# Editing a minibinder against the phosphocarrier protein HPr

The target is the phosphocarrier protein HPr from Microbacteriaceae.

Target sequence: MGGGRPMTGVSSRYARVVTLVNADGLHARPAAEFVKLAGSSGGRVTVNGRDARSLLAILSLGLMQGAELEIATDDLDGRGAVDALADLVATGFERTDR

Starting binder: SSPLNEVAWIVQRVIEELIEEQNEEKPFSEEERKKLEEYKDAAVKGYEGAPDDLSDKQIDEIVEGVKKDAMEFIRKIRNQ

Predicted complex (target, then binder):
Amino acid sequence: MGGGRPMTGVSSRYARVVTLVNADGLHARPAAEFVKLAGSSGGRVTVNGRDARSLLAILSLGLMQGAELEIATDDLDGRGAVDALADLVATGFERTDR
Amino acid sequence: SSPLNEVAWIVQRVIEELIEEQNEEKPFSEEERKKLEEYKDAAVKGYEGAPDDLSDKQIDEIVEGVKKDAMEFIRKIRNQ
């Protein structure tokens, strides 16, 4: 019975990996837009393990153009948010349906 | 009636997150919560009309200043 085994096999885990294409990366303005979108869901979503609803956590990641980020949830009602956030990142935060 | 501009929204969120973190460490009383709400509202109001063309670096600097100011206020209301 070893110590810290990683948690694996959690049902309902859903994750997308995307690359930041915008010049500013996940800073200031795009981070705020990201956090607003994450906050509109009922499920908990993470970015590289950090709470996607925490502006301070997102800014602290320091992710720049070209960086990869894993957007994930263990909640069924968070899967739509994961997809929406992944799409936002993939378009470089250029949305027309605001 | 006007939605918060981007900078004001960021300032509000930073202050709210700091208050939540501090509340988890040592819960605020009702009187302290009222003062914190008033502080947050006043700080956010100070950024109404901020230009929407601030750089990411300028906003990062605002965030750092707001974090410092908010923590100082929290310490003050706890008689520290």

All structures and binding effects here are computed rather than measured, and could be mistaken.

## R13N and E17Q

On the binder's first helix, Arg13 hydrogen-bonds to the backbone of target Arg53 and rests on Leu55. Binder Glu17 lies against target Ser54, Leu55 and Leu56, hydrogen-bonding to the serine and both leucine backbones. After R13N and E17Q, the binder likely binds far more loosely.

No reliable pose emerges. Asparagine may lack arginine's reach, and glutamine lacks a charge that probably suits those backbone amides. The starting binder remains the best design so far.

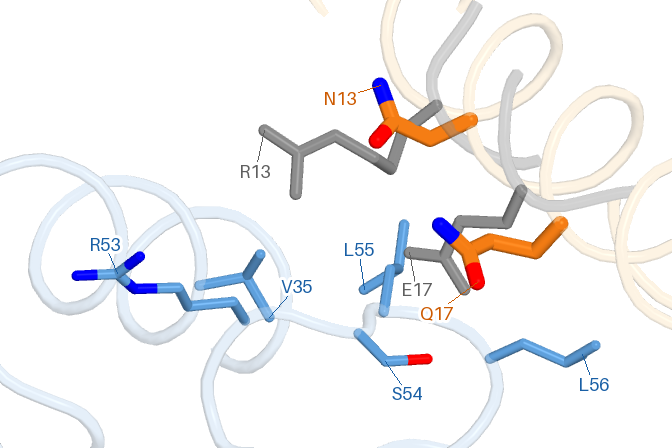
R13N and E17Q near target Arg53 to Leu56, with old side chains gray, new ones orange and target residues blue. These views use one predicted model apiece and draw its polar contacts as dashes; the text counts only contacts that most of the models share.

## E6L and W9Y

Binder Glu6 forms a salt bridge with target Arg29, while binder Trp9 covers target Ala32 and Lys36. Provided E6L and W9Y are present, the binder's hold is predicted to loosen.

Leu6 and Tyr9 touch the same partners, but the salt bridge is gone. The lost charge or the smaller ring could be responsible, and neither edit is kept.

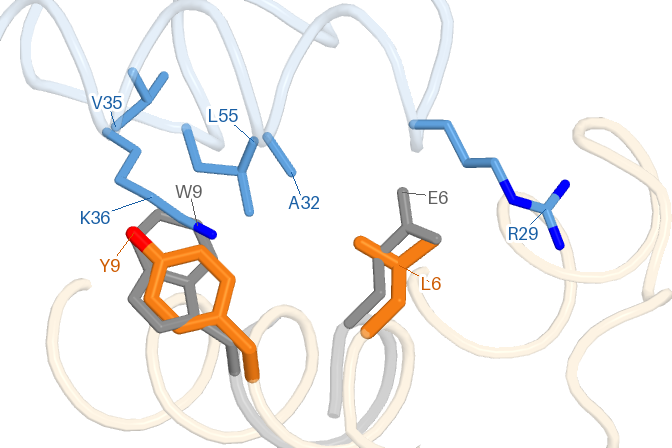
E6L and W9Y beside target Arg29, Ala32 and Lys36.

## E6D, E17W and I59Y

Binder Glu6 pairs with target Arg29, binder Glu17 grips target Ser54 to Leu56, and Ile59, on the binder's third helix, grazes target Ala28. As far as predicted binding goes, E6D, E17W and I59Y are highly detrimental.

The variant cannot be placed with confidence and is dropped. Tryptophan cannot accept glutamate's hydrogen bonds, which is one plausible cause.

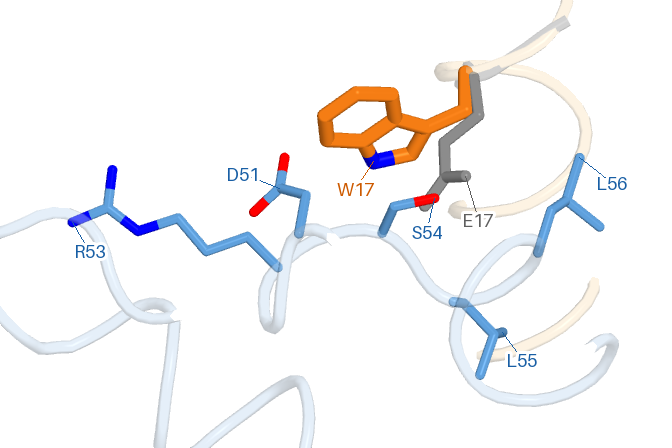
E17W laid onto the earlier design's pose, near target Ser54, Leu55 and Leu56.

## W9Y, D56I and K67V

Binder Trp9 covers target Ala32 and Lys36, binder Asp56 touches target His27 near the like-charged Asp24, and binder Lys67 brushes target Leu56. For the W9Y, D56I and K67V variant, the modelled interface binds much worse.

Tyr9 misses Lys36, Ile56 meets target His27 and Met64, and Val67 still only skims Leu56. Binder Val63 gains target Leu59, but the added nonpolar contact apparently cannot offset the losses. The edits are discarded.

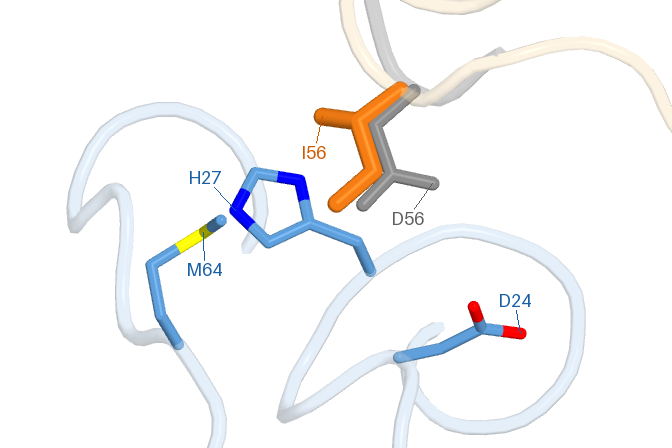
D56I near target Asp24, His27 and Met64, with the old binder laid onto the new pose.

## E17D, I59L and K67R

Binder Glu17 hydrogen-bonds to target Ser54 and the Leu55 and Leu56 backbones, while binder Ile59 and Lys67 only graze target Ala28 and Leu56, respectively. Introduced into the binder, E17D, I59L and K67R give an improved predicted affinity.

Asp17 gives up the serine bond but keeps both backbone bonds, probably capping the target helix, whose first amides favor a negative charge. Leu59 now packs against target Arg29 and Arg67 against Leu56, although binder Val14 loses Leu56. Credit cannot be divided, and all three edits enter the best design so far.

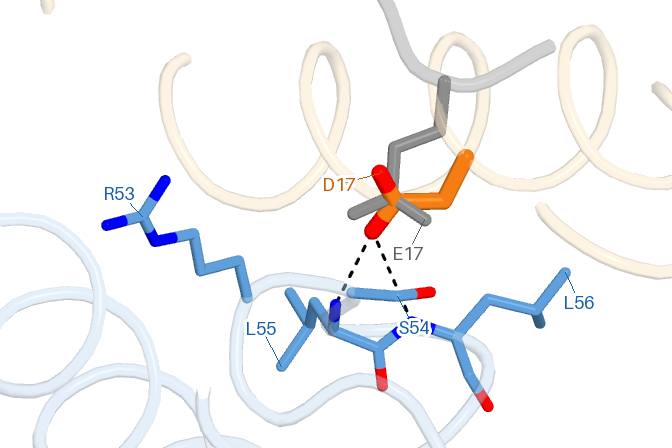
E17D beside target Ser54, Leu55 and Leu56.

## I10L, L54R and D56F

Here I10L, L54R and D56F are examined. Binder Ile10 sits on target Ala32, the backbone of binder loop residue Leu54 hydrogen-bonds to target Arg29, and binder Asp56 touches His27 and pairs with that arginine. Predicted binding is greatly diminished.

With no dependable pose, the variant is set aside. Removing an acid and adding a positive charge near Arg29 is probably unfavorable.

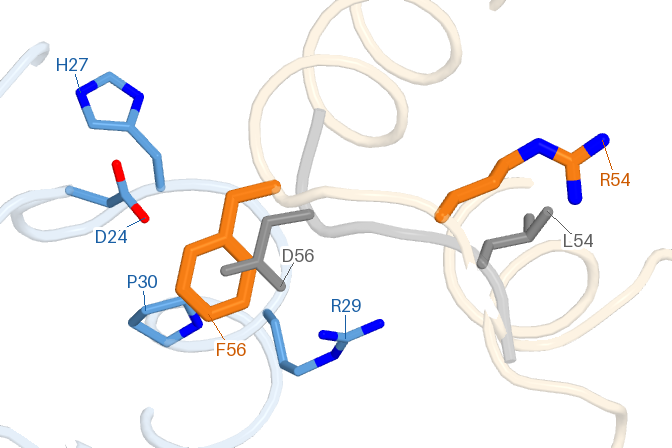
L54R and D56F near target Asp24, His27 and Arg29.

## E6Q, R13D and D17S

Binder Glu6 pairs with target Arg29, while binder Arg13 and Asp17 bond to the target backbone at Arg53, Leu55 and Leu56. After E6Q, R13D and D17S, the binder likely binds far more weakly.

The pose is uncertain, perhaps because three polar anchors lose or reverse their charge at once. Nothing carries forward.

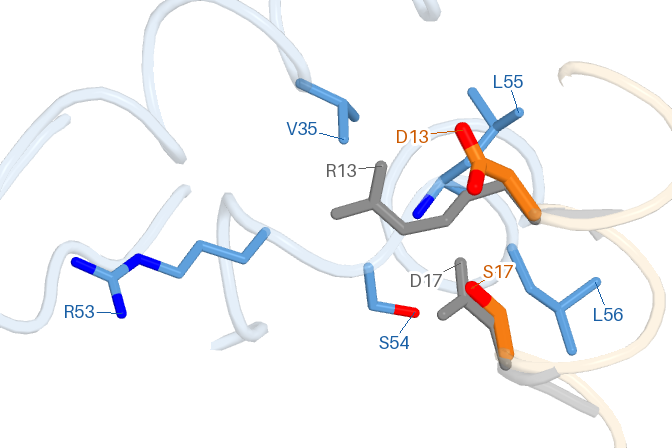
R13D and D17S laid onto the earlier design's pose, near target Arg53 to Leu56.

## E6D, R13M and D17Y

The same binder residues change: Glu6, opposite target Arg29, and Arg13 and Asp17, along target Arg53 to Leu56. Provided E6D, R13M and D17Y are present, the binder's hold is expected to loosen sharply.

No convincing complex forms, and the edits are dropped. Methionine cannot donate arginine's hydrogen bond, and tyrosine probably makes a poor helix cap.

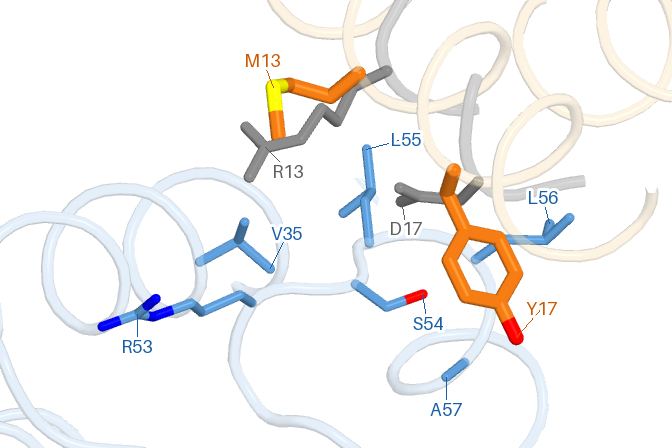
R13M and D17Y near target Arg53 to Leu56.

## V14L and D60N

Binder Val14 now touches target Leu55, while binder Asp60 hydrogen-bonds to target His27 and the Ala28 backbone. As far as predicted binding goes, V14L and D60N are beneficial.

Leu14 reaches target Leu56, as does binder Glu21. Asn60 keeps the backbone bond and rests on His27 without bonding to it. Better burial of Leu56, or less negative charge near target Asp24, may explain the gain. Both edits join the best design so far.

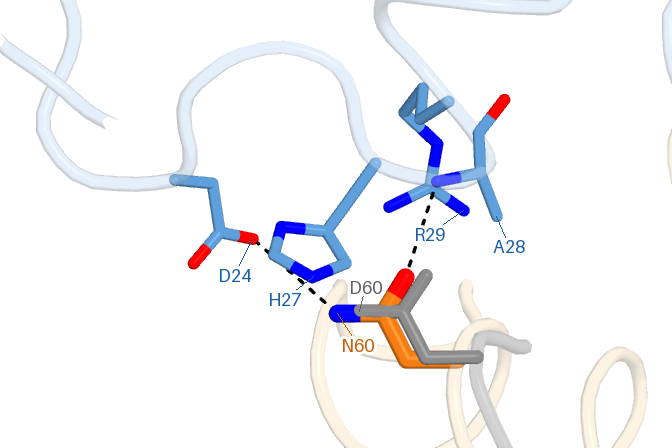
D60N beside target Asp24, His27 and Ala28.

## V7G, L18M and G49E

Binder Leu18 touches target Leu56, whereas binder Val7 and Gly49 have no lasting target contact. For the V7G, L18M and G49E variant, the modelled interface binds about the same.

Met18 keeps the Leu56 contact and the other two stay clear, though binder Leu59 loses a contact with target Ala28. Methionine seems an adequate substitute, but the variant is not adopted.

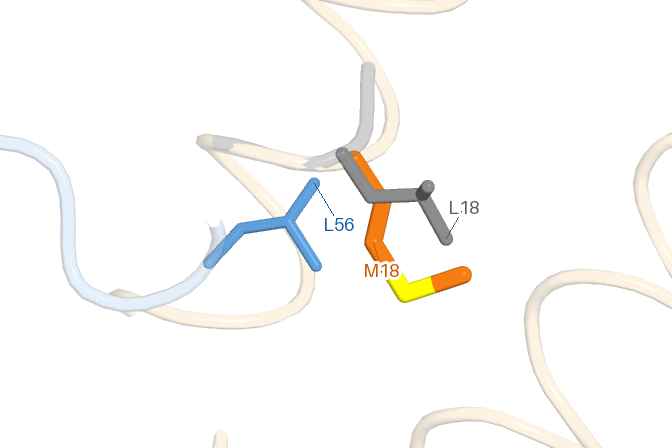
L18M beside target Leu56.

## E6D, I10F and L59Y

Binder Glu6 pairs with target Arg29, binder Ile10 touches target Ala32 and Leu55, and binder Leu59 lies on target Ala28 and Arg29. Introduced into the binder, E6D, I10F and L59Y give a severely compromised predicted affinity.

Asp6 pairs with both Arg29 and Lys36, and Phe10 adds target Ala28 and Leu59. However, Tyr59 loses Arg29, binder Asp17 stops packing on Leu56, and binder Asn60 loses its Ala28 bond. The rings may wedge the helices out of position, and the variant is rejected.

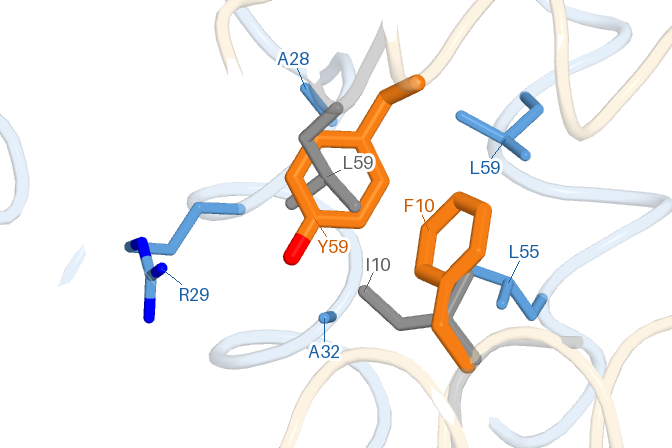
I10F and L59Y among target Ala28, Arg29, Ala32, Leu55 and Leu59.

## R13D, N60F and V63L

Here R13D, N60F and V63L are examined. Binder Arg13 and Asn60 bond to the target backbone at Arg53 and Ala28, respectively, and binder Val63 rests on Ala28. Predicted binding is strongly diminished.

No trustworthy pose results, and nothing is kept. Neither backbone bond is likely to survive, and larger side chains may crowd Ala28.

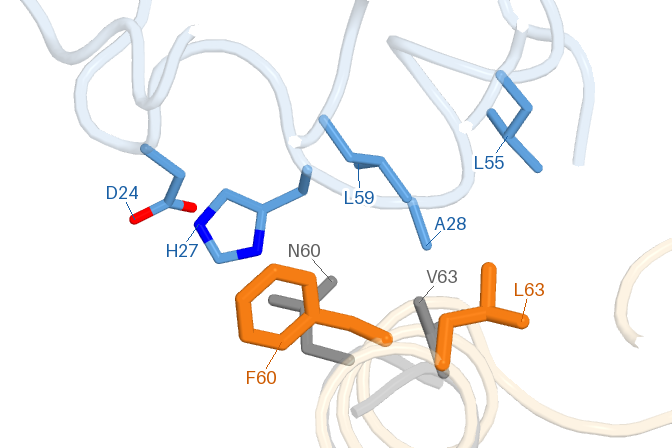
N60F and V63L near target His27, Ala28 and Leu59.

## K35I and E48N

Lys35 and Glu48, on the binder's second helix, make no steady contact with the target. After K35I and E48N, the binder likely binds as before.

The replacements also stay off the interface, which presumably explains the result. The best design so far is unchanged.

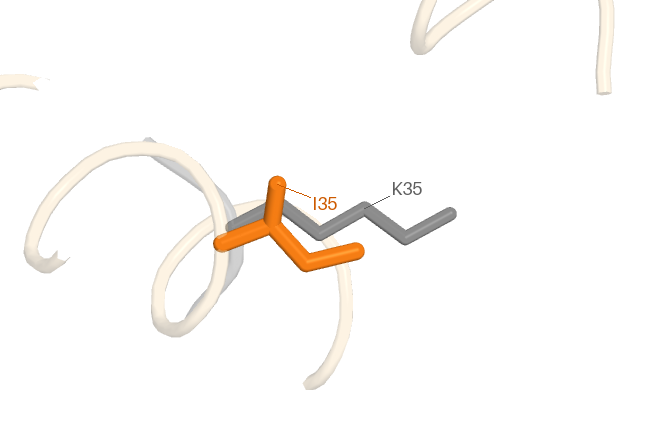
K35I, with no target residue close enough to draw.

## L14F, E21L and L59M

Binder Leu14 and Glu21 flank target Leu56, and binder Leu59 touches target Ala28 and Arg29. Provided L14F, E21L and L59M are present, the predicted hold loosens greatly.

All three keep their partners and Phe14 adds target Leu59, but binder Asp17 no longer packs on Leu56. The ring may displace it, though the contacts hardly explain so large a drop. These edits are left behind.

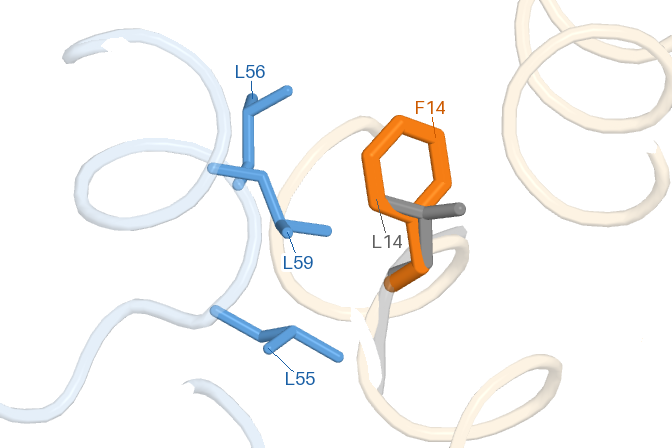
L14F beside target Leu55, Leu56 and Leu59.

## D17K and R67T

Binder Asp17 bonds to the backbones of target Leu55 and Leu56, and binder Arg67 leans on Leu56. As far as predicted binding goes, D17K and R67T are very detrimental.

The variant has no credible pose and is discarded. Lysine probably opposes the partial positive charge at the start of the target helix, and threonine may fall short of Leu56.

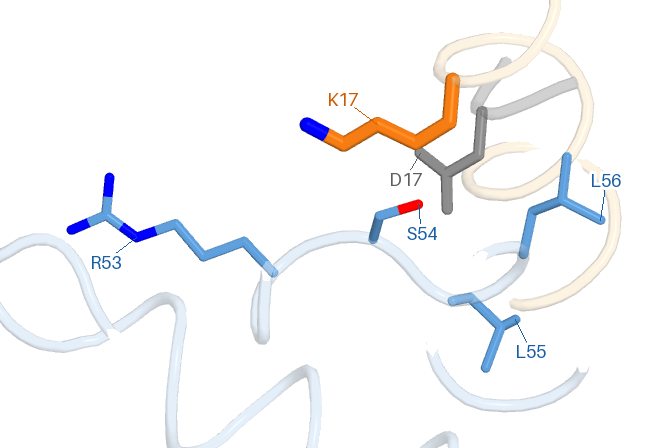
D17K near target Ser54, Leu55 and Leu56.

## V11A, L18M and E38D

Binder Leu18 touches target Leu56, while binder Val11 and Glu38 make no consistent target contact. For the V11A, L18M and E38D variant, the modelled interface binds better.

Met18 stays on Leu56, and Ala11 and Asp38 remain off the interface. The contacts do not explain the gain, and L18M brought none with its earlier companions. All three edits pass into the best design so far.

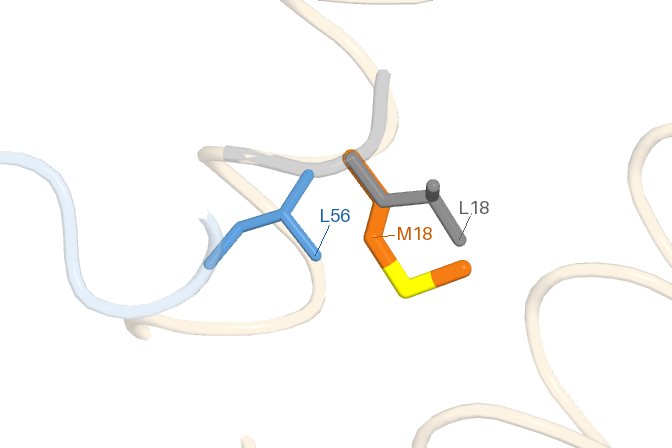
L18M next to target Leu56.

## D56F and L59K

Binder Asp56 pairs with target Arg29 near Asp24, and binder Leu59 rests on target Ala28 and Arg29. Introduced into the binder, D56F and L59K give a badly compromised predicted affinity.

The pose becomes unreliable, and the pair is dropped. As with L54R and D56F, trading an acid for a nearby positive charge probably repels Arg29.

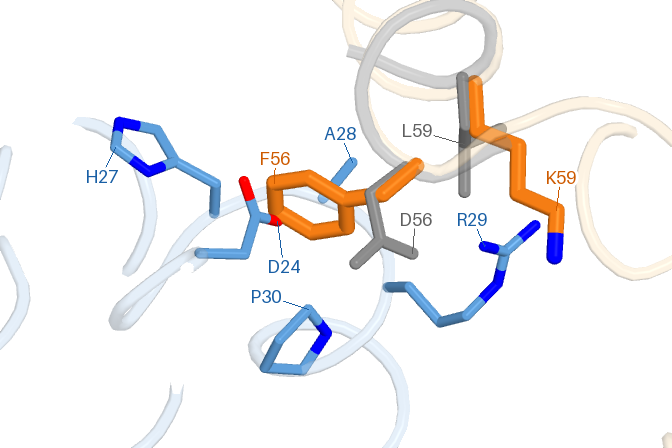
D56F and L59K laid onto the earlier design's pose, near target Asp24, Ala28 and Arg29.

## E6S, R13H and D56E

Here E6S, R13H and D56E are examined. Binder Glu6 and Asp56 both pair with target Arg29, while binder Arg13 holds target Arg53 and Leu55. Predicted binding is much diminished.

Ser6 loses contact and His13 only brushes Leu55. Glu56 keeps its salt bridge and adds a bond to the Arg29 backbone, but presses against target Asp24. Binder Asn60 loses its bonds to Asp24 and Ala28, and binder Val63 leaves Ala28. These combined losses likely outweigh the new bond, and the edits are not kept.

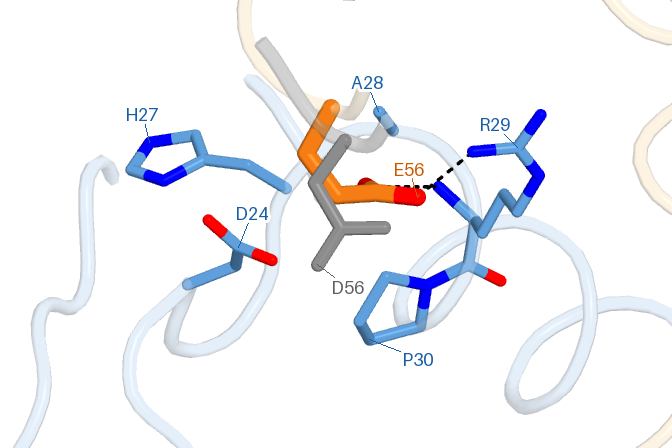
D56E near target Asp24, His27 and Arg29.

## The final design

The best design overall carries V11A, V14L, E17D, L18M, E38D, I59L, D60N and K67R. It has a confidently modelled interface and is predicted to bind far better than the starting binder.

Final sequence: SSPLNEVAWIAQRLIEDMIEEQNEEKPFSEEERKKLEDYKDAAVKGYEGAPDDLSDKQLNEIVEGVRKDAMEFIRKIRNQ

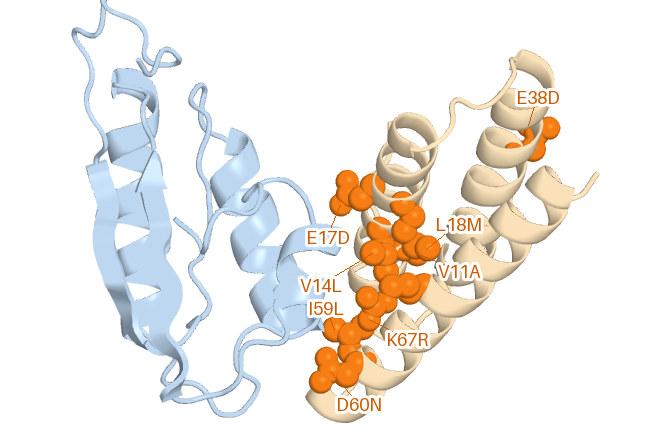
The final complex, with the target pale blue, the binder pale orange and the changed side chains as orange spheres.

## What this target wants

The predictions favor an acid at binder position 17, aspartate in the best design, against the backbones of target Leu55 and Leu56. They also favor binder Arg13 reaching the target Arg53 backbone, binder Glu6 and Asp56 pairing with target Arg29, and binder Asn60 bonding to target Asp24 and Ala28.

Around these anchors, the favored packing is mostly aliphatic. Binder Ile10 meets target Ala32 and Leu55, binder Leu14 and Met18 cover target Leu56 alongside Glu21, and binder Leu59 and Val63 rest on target Ala28. Binder Trp9 supplies a broad ring across target Ala32, Val35 and Lys36.

The predictions disfavor replacing Arg13, losing the acid at binder position 17, adding positive charge near target Arg29, and putting aromatic rings at binder positions 10, 14, 56, 59 or 60, even where these add contacts. Since every variant combines edits, each single-position preference remains an inference.